# An antibody Fv against a basic patch on a NADAR domain

The binder covers a surface of a NADAR domain-containing protein where a helix rich in lysine and arginine runs into a loop of isoleucine and proline, with a pair of histidines nearby. All structures and changes in binding described here are computed, and only experiments could confirm them.

Target sequence: MQFRQQYAFLSNFYTCRIKIGALVFTNAEAAFQAQKNPDYAHHFVNLTGSQAKKLGRKIPIDPHEWNQRRNQVMLNVIRAKFSQNPNLAKRLSQVDAPIAEENTWGDTYWGKCRGKGYNHLGKILEQVKAELAN

Starting Fv: VH: EVQLQESGTELVKPGASVKISCKASGYNFTDLDMHWVKQRPEQGLEWIGYIDPEDGDAKYNEKFKVKATLTADQSSSTAYMQLNSLTSEDSAVYFCKRDFDRYVDAEYWGQGTTLTVSS VL: DIELTQSPSSLSASLGGKVTITCKASQDVDGVLGWYQHKPGKGPRLLIHYTKNLLPGIPSRFRGSGSGRDYSFSISNLEGGDIATYYCLQEYTLGTFGGGTKLEIK

Predicted complex (target, then binder):
């Protein structure tokens, strides 16, 4: 599915309040990118998803260390998004179709492009959806 | 391979305008901001501004807010800088620069556009 | 705009020696400061990003440090290839270059 219209709330770019530690972000992308390096996390609090993605490409990281933890970080951010926004949690529980982020920008790690990709974000959303049902 | 190809040397008269181009290839043009830098031998490097090619949002150093206008065309993967009301102080080399990307640990510079303002 | 005061404006040093260049910002730039090398006839080359992070291929004899408004850049074991002009750049806000430091080696 594409994360637009009735599914737009599944996008990391969707505007919603997400608190991680002492910082409050305006979308999941900013919350996620901020975790790359705690010394610069406060730079993400007023950013849109697009701005956060671009800043996240510039800040200092150890790429190997980040690659090892990025899935767990995304899971934690998505848990926070839906646990802190009950209206979004209800909408997630009502999704009847398998969750996959179909995209045109070539992200095959978090989503799918032209039917190909690991779809790790979709899998994390399914996991959080299942957690909410219990 | 990432490349930034700027327009060639420009000779213009005082009071005129010029539009310098920077054609990007080898990456997704909208992924990273495009910066512009002025170089004069005795004044060193001056940062002019940047543009986000995704939405066209541009930011300028105060000195250049009136002098320069930055635009981007996604369909041609080309950034532009227009310089207005040219004077001899505008004679310089102008670089476009793609923003730093941690995942390749690099930024990329155009070859420079030499602008000469002379009567 | 944030102003960067770079000192000294010129340096002369011996092969194998060490030099230090400072950059003082008019405001706190929170570590978002880089260092460039610029040689005649070539475009600028980024050496250090975010205060202290060396780019690939830059030897560890180049070092950056600092915080807040006060930043330093040093080159140890100077080589002839280090003859250049060096600039600091802050990008915490809209970008600003320092005035530059010309390095000569005797």

H: and L: mark the binder's heavy and light chains, and residues without a prefix belong to the target. Numbering is sequential along each chain. Each variant is compared with its parent, the best design up to that point.

## The basic helix and its light-chain border

The first variant is H:D101->N/L:N53->F. In the parent, H:D101 of CDR-H3 forms a salt bridge with R57, and L:N53 of CDR-L2 rests on P60. The pair comes out far behind in the prediction, with no reliable placement on the target. Losing the charge opposite R57 is a plausible cause, though the phenylalanine may also contribute.

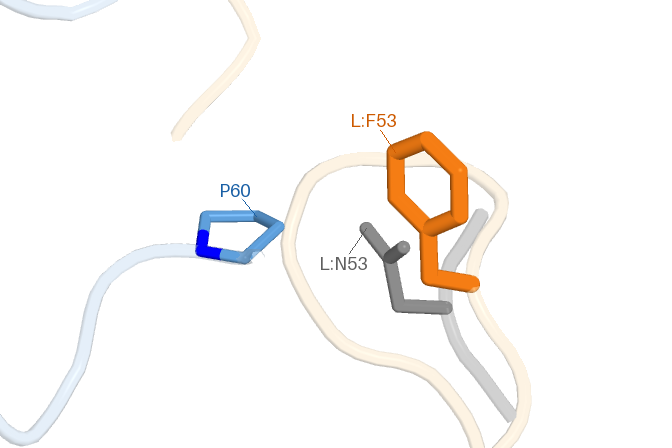
L:N53->F beside P60, overlaid on the parent's pose, with the old side chain gray, the new one orange and target residues blue. Here and below, any dashes link polar atoms that lie close in one sampled model; the text counts only contacts that most of the models share.

H:D101->E/L:V32->R/L:Y92->K lengthens the acid facing R57 and replaces two neighbours of H43: L:V32 grazes it, and L:Y92 lies against it. The prediction puts this variant behind. Its binding mode is uncertain, but two added positive charges may suit an already basic surface poorly.

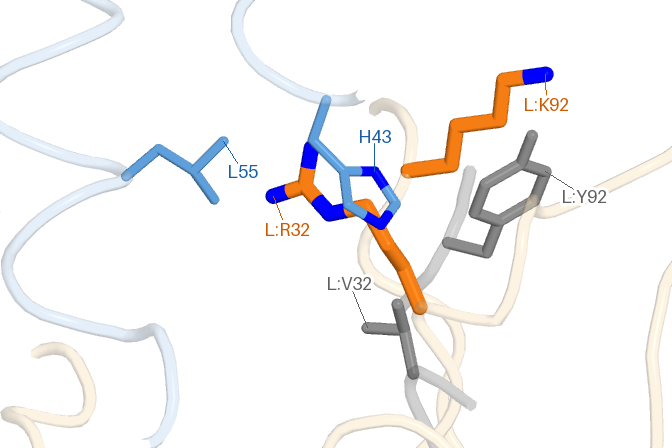
L:V32->R and L:Y92->K, shown with H43 and L55.

H:F100->L changes only the CDR-H3 ring that lies against K58. This variant falls far behind in the prediction, and no dependable complex emerges. Leucine is also hydrophobic, so the lysine probably favors the broad face of an aromatic ring.

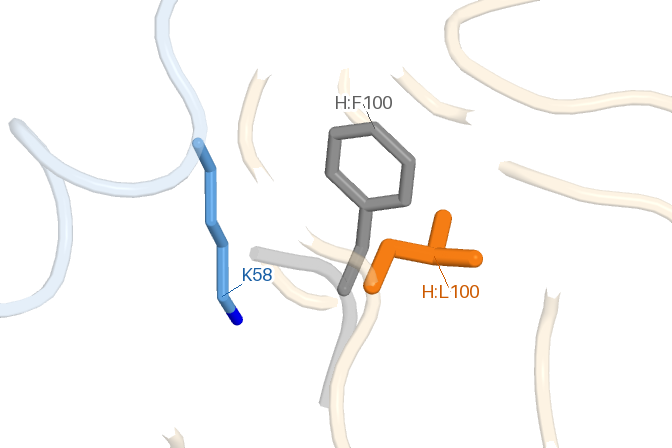
H:F100->L next to K58.

H:D31->E/L:D30->L alters a CDR-H1 aspartate paired with R57 and a CDR-L1 aspartate hydrogen-bonded to H42 and H43. Predicted binding ends up far behind the parent's. The new contacts cannot be assigned, but leucine's side chain cannot hydrogen-bond to histidine, which may be part of the cost.

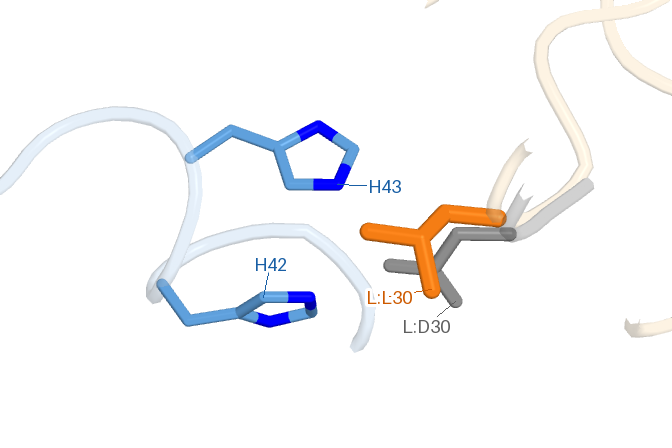
L:D30->L with H42 and H43, overlaid on the parent's pose.

In H:P53->A/L:D30->G/L:Y50->M, the old proline only brushes K54, the aspartate holds the histidines, and the tyrosine covers Y40, I59 and P60. The variant trails in the prediction and has no trustworthy pose. Removing both a polar anchor and a wide ring could weaken the light chain's hold.

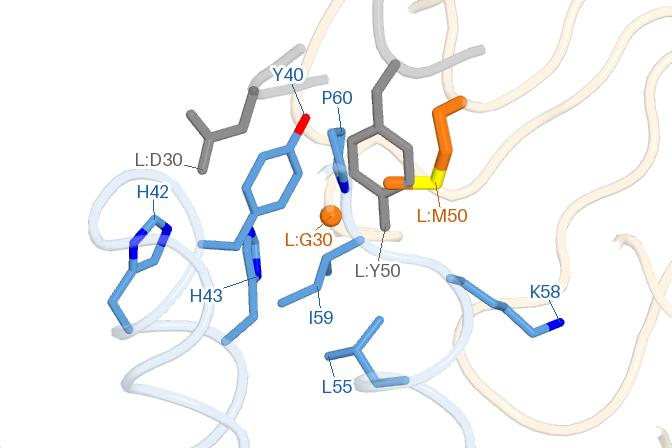
L:Y50->M and L:D30->G among Y40, H42, H43, I59 and P60.

## The backbone at the end of the helix

H:R102->S/L:N53->Y replaces the asparagine on P60 and a CDR-H3 arginine that leans on K58 and I61 while bonding, backbone to backbone, with R57. This variant comes out ahead in the prediction and becomes the parent. H:S102 keeps those contacts and adds hydrogen bonds to the backbone of R57 and I59, while L:Y53 sits on P60. Nearby, H:D101 settles against R57 and L:H49 leaves K58. A short hydroxyl side chain seems well matched to the exposed backbone, although either mutation could supply the gain.

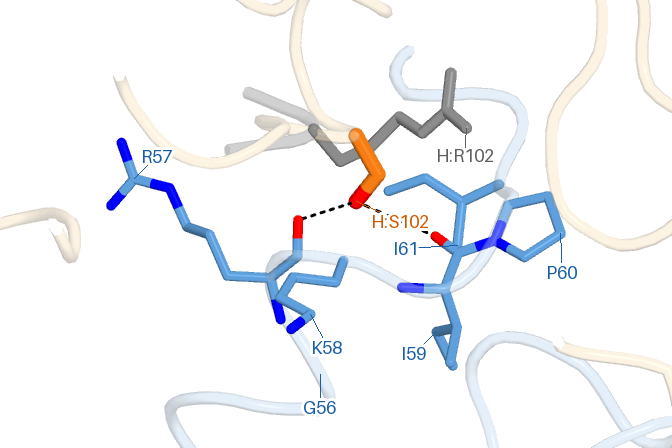
H:R102->S along the target segment from G56 to I61.

H:D101->G/L:D30->E removes the side chain paired with R57 and extends the one touching H42 and H43. The result lands far behind in the prediction, with its geometry unresolved. Glycine gives up the salt bridge and may loosen CDR-H3, but this variant cannot separate that from the glutamate's effect.

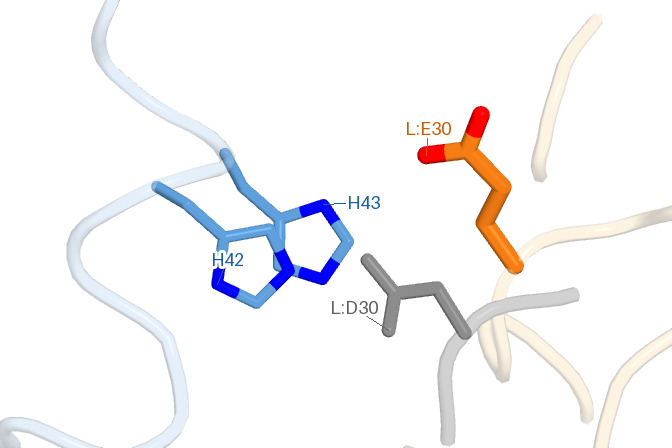
L:D30->E facing H42 and H43.

L:Y53->F takes the hydroxyl off the ring on P60. The prediction is about level, and the parent keeps its tyrosine. Phenylalanine also rests on the proline, suggesting that the hydroxyl adds little here.

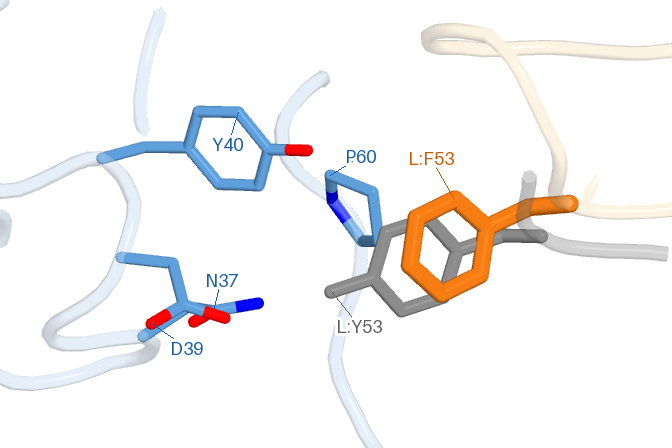
L:Y53->F with N37, D39, Y40 and P60.

H:S102->R/L:H49->G/L:E91->Q returns the backbone-binding serine to arginine, removes a framework histidine touching P60, and neutralizes a glutamate at the edge of K58. It comes out behind in the prediction. Arginine still bonds to I59 but lacks serine's extra bond to R57, and neither new light-chain residue holds a steady contact. This fits a preference for serine without isolating it.

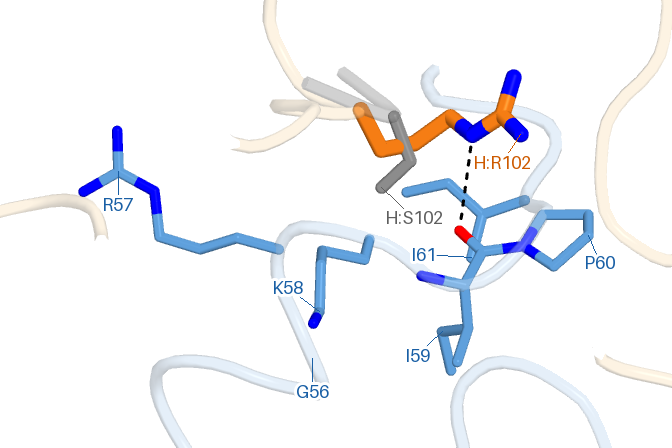
H:S102->R beside the target segment from G56 to I61.

## Around K58 and the nonpolar patch

H:D33->G/H:Y103->L/L:D30->E changes the aspartate bridging to K54, the one on the histidines, and a CDR-H3 tyrosine that bonds to K36 and touches R57, I61 and W66. The variant runs about even in the prediction and is not kept. Glycine makes no lasting contact, leucine retains only R57, and glutamate bonds only to H42. New bonds from H:T30 to K54 and from H:E54 to S50 and K54 may compensate. The tolerance of L:D30->E here also hints that H:D101->G was the costlier mutation in their earlier pairing.

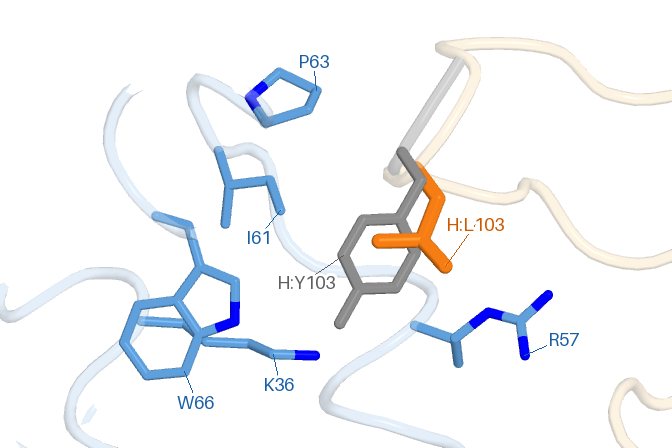
H:Y103->L with K36, R57, I61, P63 and W66.

H:D31->K/H:F100->Y/H:Y103->M replaces the same tyrosine, along with the ring on K58 and an aspartate that now only skims R57. The prediction places it ahead, and all three mutations carry forward. H:K31 makes a backbone hydrogen bond with R57, H:Y100 stays on K58 and bonds to its backbone, and H:M103 lies across I61, P63 and W66. K58 also gains a salt bridge from L:E91 and a bond to its backbone from H:S102. Together these may outweigh the lost K36 bond and the lost salt bridge between H:D101 and R57.

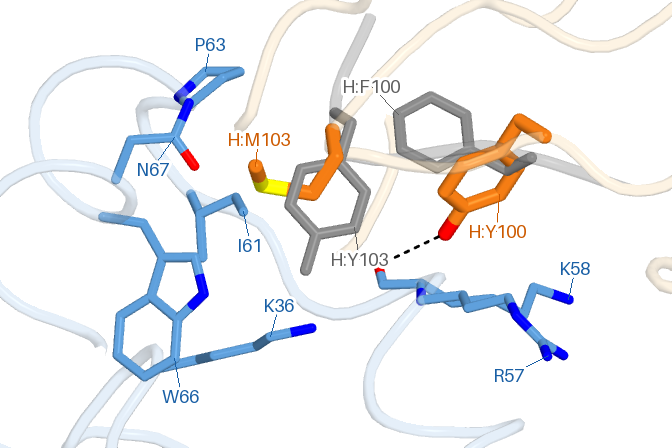
H:Y103->M and H:F100->Y among R57, K58, I61, P63 and W66.

H:D99->T removes a CDR-H3 carboxylate that pairs with K58. This variant drops behind in the prediction. Threonine hardly reaches the lysine, and the hydrogen bonds from H:K31 and H:Y100 disappear. H:D101 regains its salt bridge to R57, apparently too little to replace the charge pairing at K58.

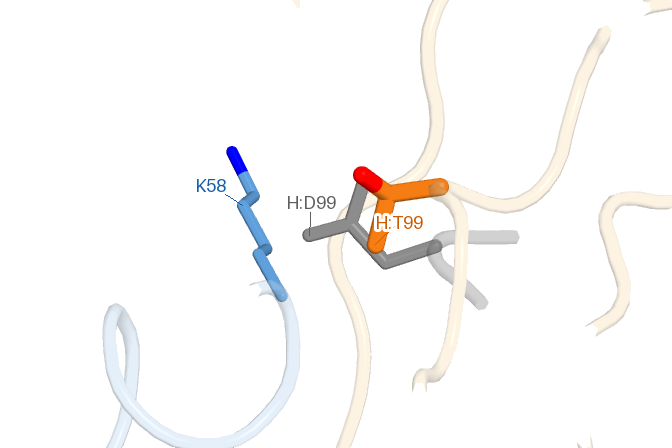
H:D99->T beside K58.

H:L32->K/H:Y100->N/L:V32->M exchanges the ring on K58 and two marginal contacts, H:L32 with R57 and L:V32 with H43. In the prediction it comes out far behind. The new lysine finds no stable partner, asparagine only grazes R57 and K58, and H:S102 loses hydrogen bonds to the target backbone, although methionine does nestle against Y40 and H43. As with H:F100->L, the missing aromatic ring is a likely cause.

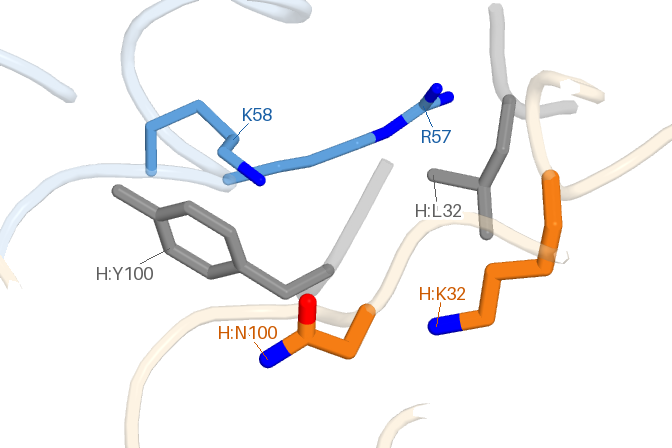
H:Y100->N and H:L32->K with R57 and K58.

H:D105->Q changes a CDR-H3 aspartate that has no consistent contact with the target. The variant moves ahead in the prediction and is kept. Glutamine bonds to the backbone of I61 and rests on P63. Its longer, neutral side chain appears to reach a site that aspartate cannot use, offsetting the bonds that H:Y100 and H:S102 lose to the K58 backbone.

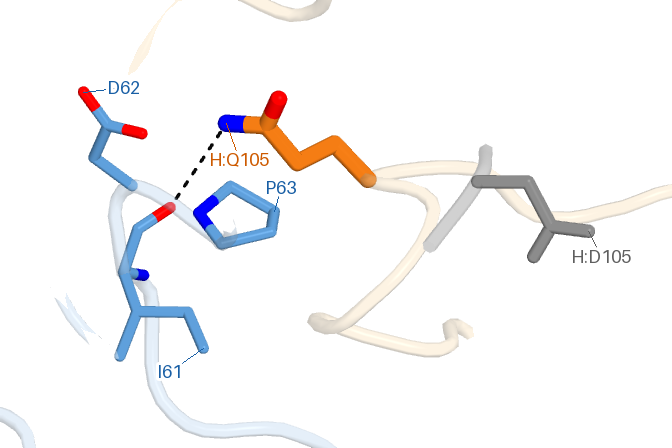
H:D105->Q with I61, D62 and P63, the parent overlaid on the variant's pose.

## The whole interface

The best design, far ahead of the start in the prediction, carries H:D31->K/H:F100->Y/H:R102->S/H:Y103->M/H:D105->Q/L:N53->Y.

Final Fv: VH: EVQLQESGTELVKPGASVKISCKASGYNFTKLDMHWVKQRPEQGLEWIGYIDPEDGDAKYNEKFKVKATLTADQSSSTAYMQLNSLTSEDSAVYFCKRDYDSMVQAEYWGQGTTLTVSS VL: DIELTQSPSSLSASLGGKVTITCKASQDVDGVLGWYQHKPGKGPRLLIHYTKYLLPGIPSRFRGSGSGRDYSFSISNLEGGDIATYYCLQEYTLGTFGGGTKLEIK

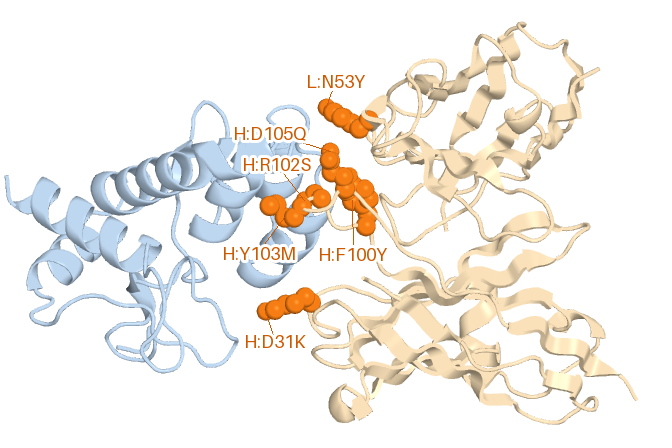
The final complex, with the target pale blue, the binder pale orange and side chains that differ from the start as orange spheres.

The predictions favor a CDR-H3 that meets K58 with an acid at H:99 and an aromatic ring at H:100, and reaches the I61 backbone with glutamine at H:105. Single mutations support each of these. Combined mutations suggest a small hydrogen-bond donor at H:102 and a flexible nonpolar side chain at H:103, near P63.

Around this core, the favored design sets H:D33 and H:D52 against K54, L:D30 against the histidines, and rings at L:50 and L:53 against P60. Tyrosine and phenylalanine serve about equally at L:53, and H:D33 appears dispensable when another acid reaches K54. Above all, the predictions disfavor taking the acid or the ring away from K58. With less certainty, they argue against replacing H:D101, removing the acid at L:30, or adding positive charges beside H43.